# Mutating a nanobody against an archaeal phosphatase-domain protein

The target is a phosphotyrosine protein phosphatase I domain-containing protein from Methanoplanus.

Target sequence: MAKKRRILFICTYNSVRSQIAEAIINSRYSERFHAESAGLIPGGVDPYAISALNMRGIETLYLKSKSIGQISDRKYSLIVFLCENAYLRAEYLPVSDITECRFVSLPPGKSIDPVSAYSRLTDILINMFETDPLFN

Starting nanobody, numbered sequentially along the chain: QVQLVESGGALVQPGGSLRLSCAASGFIGSALAVRWYRQAPGKEREWVAGMNTRSGKISYEDSVKGRFTISRDDARNTVYLQMNSLKPEDTAVYYCNVLNRRFYWGQGTQVTVSS

All structures and binding effects described here were computed, and none was measured.

1. The first candidate carried A31Q in CDR1, and its predicted binding was much stronger than that of the starting design. The binder's Ala31 had no lasting contact with the target, and the longer, polar glutamine only grazed target Tyr87. Elsewhere, binder Phe103 lost its packing against target Phe81 and Cys101. These contacts do not explain so large a gain. The candidate became the best design so far.

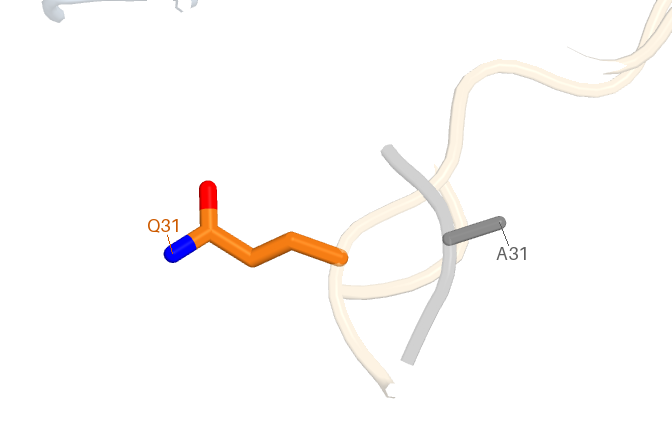
A31Q, with no target residue near enough to draw; close-ups show the old side chain in gray, the new one in orange and target residues in blue. Each close-up shows one of several predicted models, with close polar atoms joined by dashes; a bond that most other predictions lack is treated as absent in the text.

2. Next door in CDR1, L32I scored about level with the best design so far. Leucine had only brushed target Tyr87, while isoleucine made a hydrogen bond to it through the binder's backbone. That bond needs no particular side chain, and exchanging two similarly sized hydrocarbons apparently mattered little. Leu32 stayed.

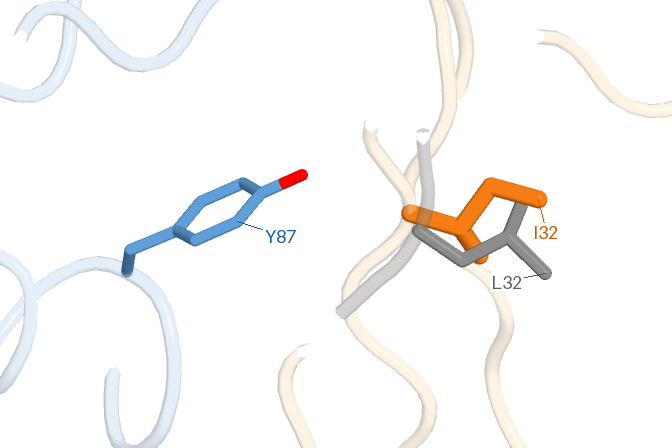
L32I beside target Tyr87.

3. The CDR2 mutation N52S was predicted to diminish binding. Asn52 had hydrogen-bonded to target Glu84 and packed against it. Serine kept both interactions and also reached target Tyr87 and Leu88, while binder Leu32 and Phe103 gained packing. However, binder Ala33 and Leu99 lost their backbone hydrogen bonds to Tyr87. Those bonds may have been worth more than the new contacts, and the mutation was dropped.

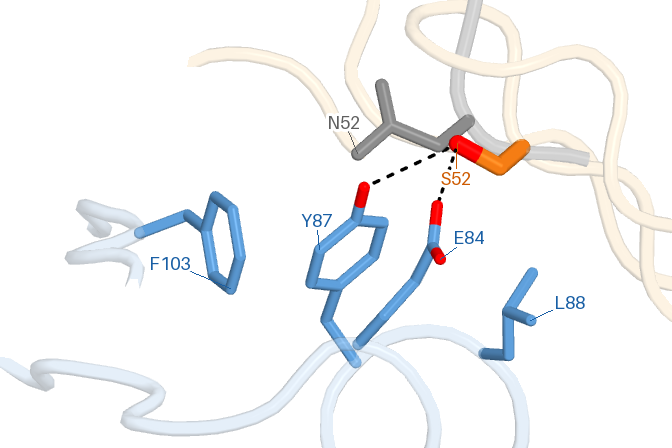
N52S with target Glu84, Tyr87, Leu88 and Phe103.

4. With L99Q in CDR3, predicted binding was far weaker. The binder's Leu99 had nestled against target Phe81, Tyr87, Leu93 and Cys101, with its backbone hydrogen-bonded to Tyr87. The glutamine variant could not be placed reliably on the target. Burying an amide in this largely hydrophobic patch probably costs hydration without offering good partners in return. Glutamine was not kept.

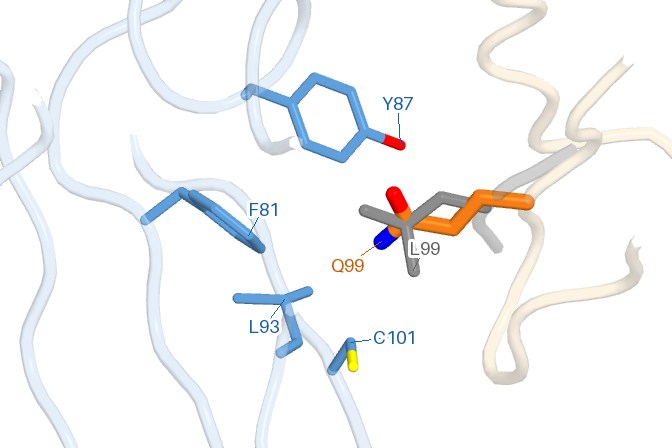
L99Q among target Phe81, Tyr87, Leu93 and Cys101.

5. R35W, at the end of CDR1, scored far below the best design so far and was discarded. Arg35 had packed against target Leu88 and donated a hydrogen bond to the backbone of target Ala90. With tryptophan, no trustworthy binding arrangement emerged. A rigid ring probably cannot replace arginine's long, flexible reach toward a backbone carbonyl.

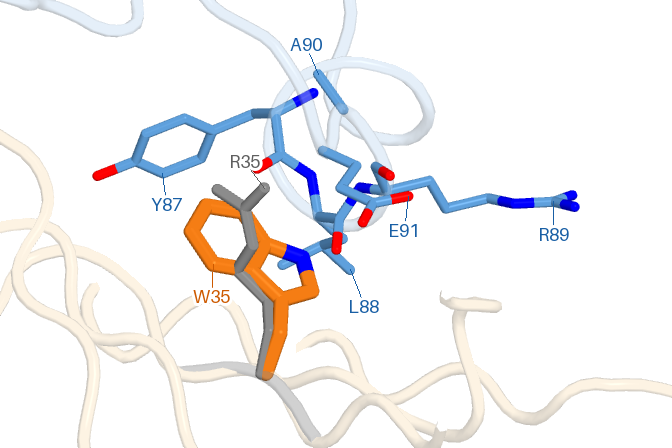
The R35W variant laid onto the earlier design's pose, with target Tyr87, Leu88, Arg89, Ala90 and Glu91.

6. Also in CDR1, A33T was predicted to be harmful. Ala33 had rested against target Tyr87 and hydrogen-bonded to it through the backbone. Threonine packed against both Tyr87 and Leu88 of the target, but that hydrogen bond disappeared, as did the one from binder Leu99. The branched side chain may have nudged the tyrosine away from its backbone partners. Alanine was retained.

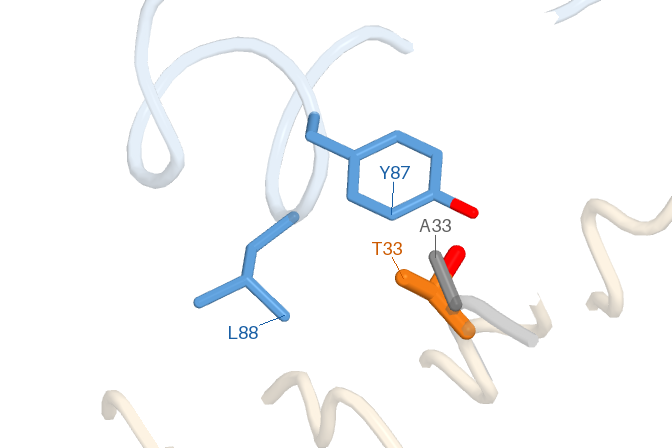
A33T against target Tyr87 and Leu88.

7. The CDR3 mutation L99I was predicted to boost binding. Isoleucine kept leucine's packing on target Phe81, Tyr87 and Cys101, but gave up the Leu93 contact and the backbone bond to Tyr87. Meanwhile, binder Asn52 gained packing on Tyr87, and binder Phe103 on Cys101. Unlike glutamine, isoleucine preserves the hydrophobic character this patch seems to need, and its shape may let neighboring residues settle better. The best design so far now carried A31Q+L99I.

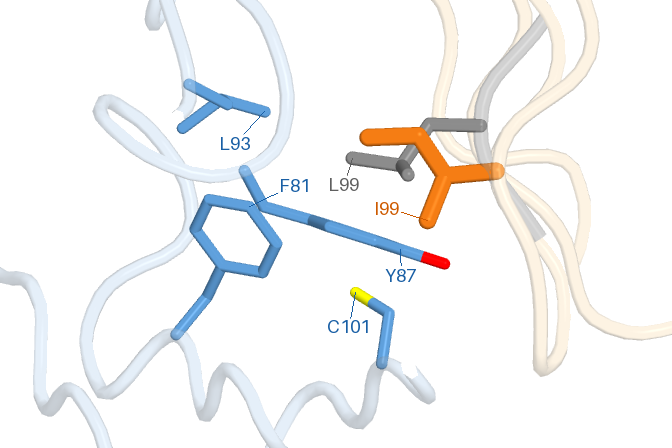
L99I among target Phe81, Tyr87, Leu93 and Cys101.

8. F103G, further along CDR3, made predicted binding much weaker. The binder's Phe103 had covered target Leu93, Val95 and Cys101, whereas glycine made only glancing contact with target Thr99 and Cys101. Binder Ile99 gained a backbone bond to target Tyr87, and binder Asn52 lost its packing there. Removing the ring probably left a hydrophobic surface uncovered and the loop more flexible. Phenylalanine stayed.

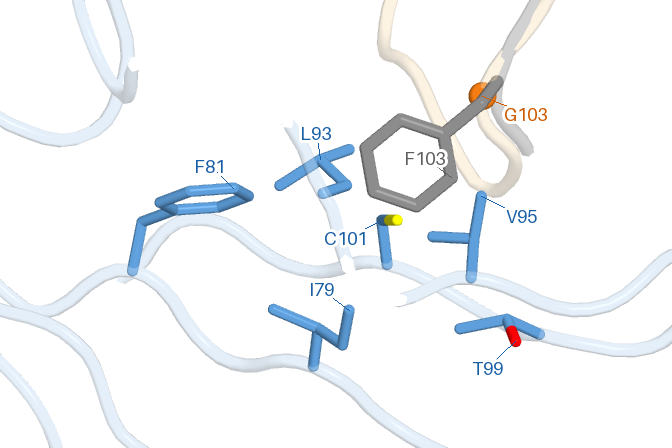
F103G with target Ile79, Phe81, Leu93, Val95, Thr99 and Cys101.

9. N100D in CDR3 left predicted binding essentially unchanged. Asparagine and aspartate both lay at the fringe of the interface, scarcely meeting target Cys101, so the added negative charge had no evident partner. Binder Arg102 stopped packing against target Ile98, at no apparent cost. The mutation was not adopted.

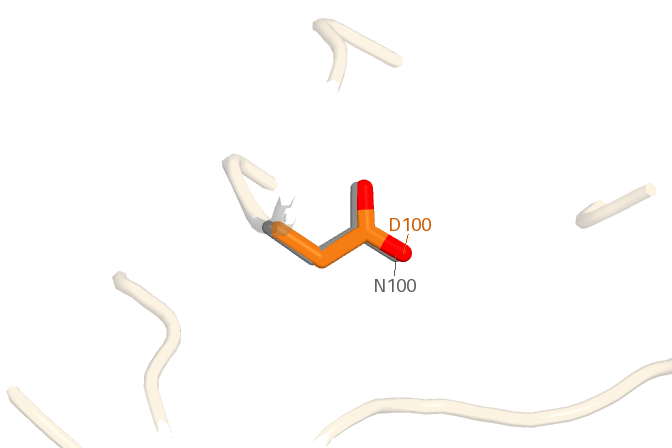
N100D, with no target residue near enough to draw.

10. The candidate with N52R in CDR2 scored far below the best design so far. Asn52 had hydrogen-bonded to target Glu84 and packed against Glu84 and Tyr87. Arginine might seem a natural partner for glutamate, but the modelled complex was too uncertain to assign contacts. Together with the serine result, this suggests a site suited to asparagine's size, with little room for a long side chain. Asn52 remained.

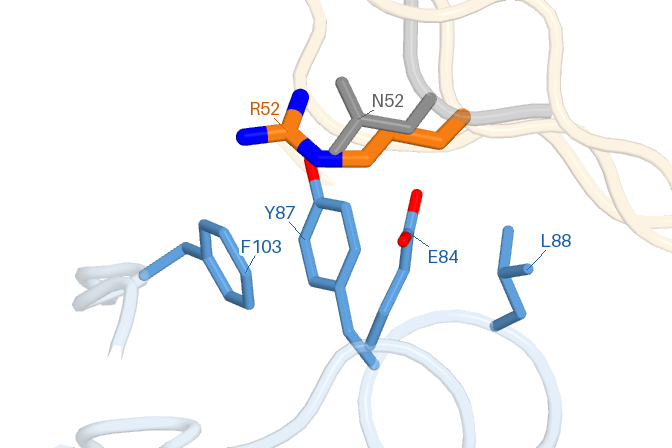
N52R with target Glu84, Tyr87, Leu88 and Phe103.

11. For F103W in CDR3, predicted binding was weaker. Tryptophan kept phenylalanine's contacts with target Leu93 and Val95 but traded Cys101 for Phe81. As with glycine, binder Ile99 gained its backbone bond to target Tyr87 while binder Asn52 lost packing there. The milder penalty suggests that a larger ring still covers the hydrophobic surface, though it fits less well than phenylalanine. The mutation was set aside.

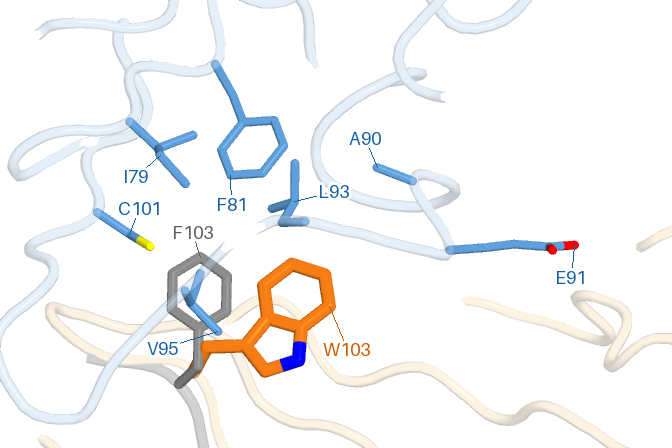
F103W with target Ile79, Phe81, Ala90, Glu91, Leu93, Val95 and Cys101.

12. L32A in CDR1 was predicted to be helpful. Neither leucine nor alanine did more than skim target Tyr87, and the contact changes lay elsewhere. Binder Gln31 now hydrogen-bonded to Tyr87 and binder Ile99 regained its backbone bond to it, although binder Phe103 lost contact with target Cys101. Removing bulk, which isoleucine had not done, may have let the loops close around the tyrosine. The best design so far became A31Q+L32A+L99I.

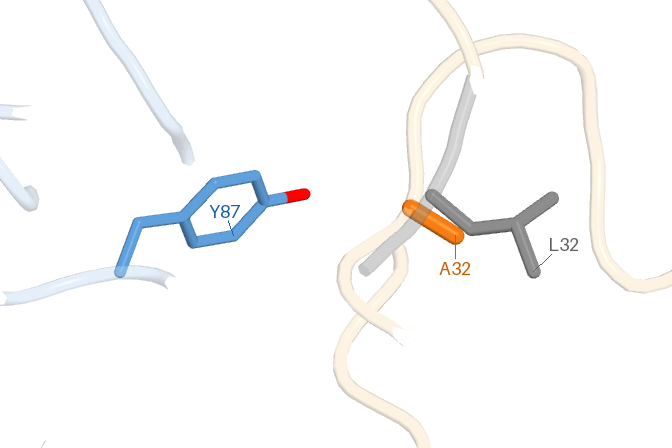
L32A beside target Tyr87.

13. S59D in CDR2 was predicted to be harmless but brought no gain. Serine had only lightly touched target Leu88, while aspartate formed a salt bridge with target Arg89. Charge pairs near an interface's edge compete with water, which may be why an attractive-looking contact earned nothing. Ser59 was left in place.

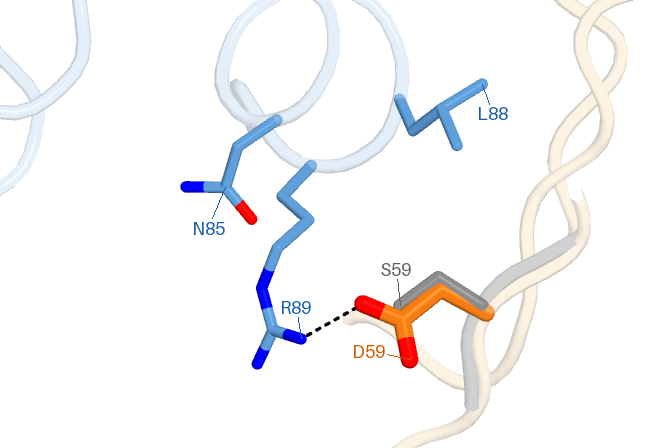
S59D with target Asn85, Leu88 and Arg89.

14. The CDR1 mutation R35P was predicted to diminish binding sharply. In the best design so far, Arg35 hydrogen-bonded to the backbones of target Tyr87 and Ala90 and packed against Leu88. The proline variant had no dependable pose. Proline cannot donate those bonds, and it may also distort the binder's strand here. It was not carried forward.

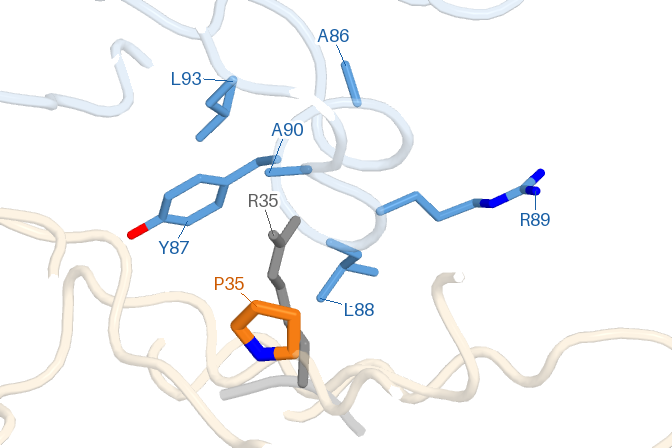
R35P with target Ala86, Tyr87, Leu88, Arg89, Ala90 and Leu93.

15. With Q31W in CDR1, the candidate scored far below the best design so far. Glutamine's hydrogen bond to target Tyr87 vanished, and tryptophan found no stable contact of its own. Binder Ala33 and Ile99 also lost their backbone bonds to Tyr87, and Ile99 came away from target Phe81. New packing by binder Phe103 on target Ile79, Phe81 and Cys101 did not compensate. The bulky ring seems to have upset the arrangement around the tyrosine, so Gln31 stayed.

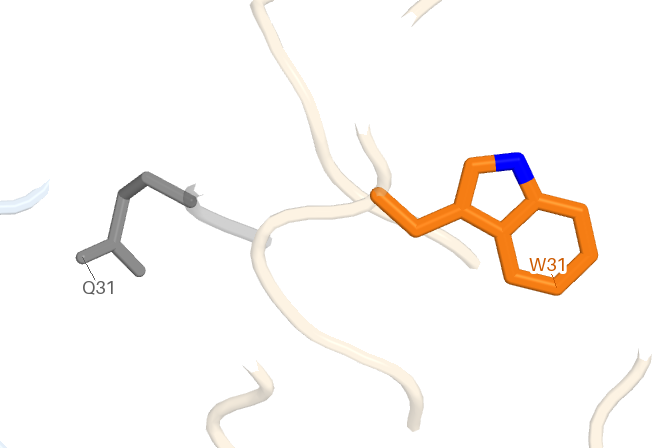
Q31W, with the old binder laid onto the new pose and no target residue near enough to draw.

16. N100S in CDR3 made no appreciable difference to predicted binding. Like asparagine, serine hardly reached target Cys101. Binder Arg101 no longer sat close to the like-charged target Arg102, but this brought no benefit. As the aspartate result also suggested, this position appears indifferent among small polar side chains. Asn100 was kept.

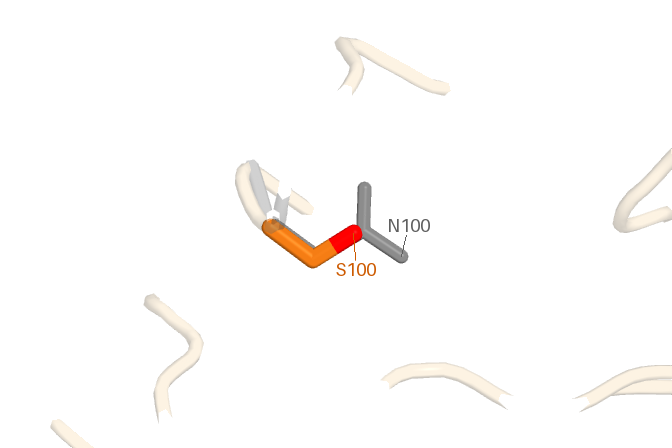
N100S, with no target residue near enough to draw.

17. R101H in CDR3 scored about the same as the best design so far and was not adopted. Histidine preserved arginine's backbone-to-backbone hydrogen bond with target Cys101 and removed the close approach of positive charge to target Arg102. In the binder's framework, Arg45 gained a backbone bond to target Tyr92. The main chain probably does the useful work at this position, and the charge repulsion seems minor.

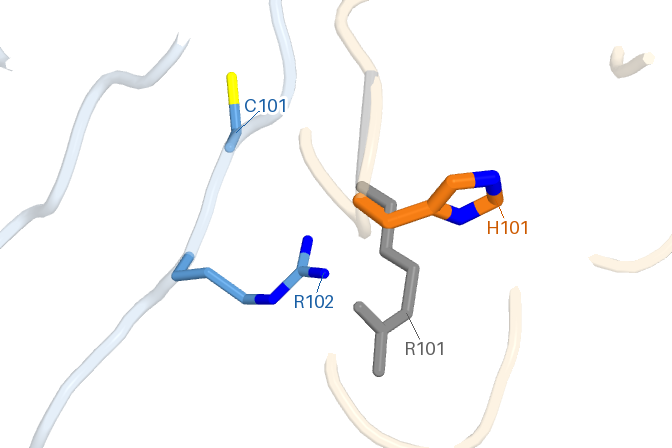
R101H with target Cys101 and Arg102.

18. For R35N in CDR1, predicted binding was far weaker. Arginine had bonded to the backbones of target Tyr87 and Ala90 while leaning on Leu88, and the asparagine variant could not be positioned with confidence. Asparagine can donate hydrogen bonds, but it is neutral and probably too short to span the gap. Alongside tryptophan and proline, it points to a need for arginine's combination of reach and donor groups. Arg35 was retained.

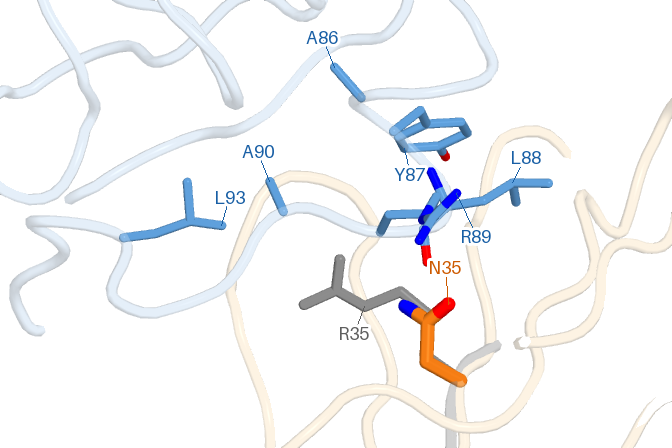
The R35N variant laid onto the earlier design's pose, with target Ala86, Tyr87, Leu88, Arg89, Ala90 and Leu93.

The best design overall was candidate 12, carrying A31Q+L32A+L99I. Its interface was modelled with confidence, and its predicted binding was much stronger than that of the starting nanobody.

Final sequence: QVQLVESGGALVQPGGSLRLSCAASGFIGSQAAVRWYRQAPGKEREWVAGMNTRSGKISYEDSVKGRFTISRDDARNTVYLQMNSLKPEDTAVYYCNVINRRFYWGQGTQVTVSS

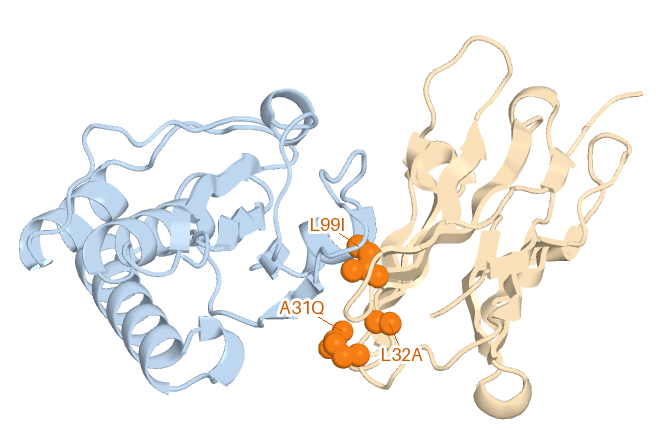
The whole final complex, with the target in pale blue, the binder in pale orange and the side chains that differ from the start as orange spheres.

For this target, the predictions favor a binder that closes around the helical residue Tyr87. On the binder, that means glutamine at 31 for a hydrogen bond, small alanines at 32 and 33, and arginine at 35 to reach the target backbone at Tyr87 and Ala90. Asparagine is preferred at binder position 52, where it joins Ser55 in bonding to target Glu84. Framework residues Tyr37, Arg45 and Trp47 also met the target from Leu88 to Glu91, though none was varied.

In CDR3, the predictions favor well-fitted hydrophobic side chains: isoleucine at 99 against target Phe81, Tyr87 and Cys101, and phenylalanine at 103 against target Leu93 and Val95. Binder positions 59, 100 and 101 tolerated the mutations tried, and neither adding a salt bridge nor relieving a repulsion there improved predicted binding.

The changes to avoid, by these predictions, are replacing binder Arg35, putting tryptophan at 31, enlarging 33, making 99 polar, and moving to a smaller or larger side chain at 52 or 103. Extra contacts alone were a poor guide, especially when they came at the expense of hydrogen bonds to target Tyr87.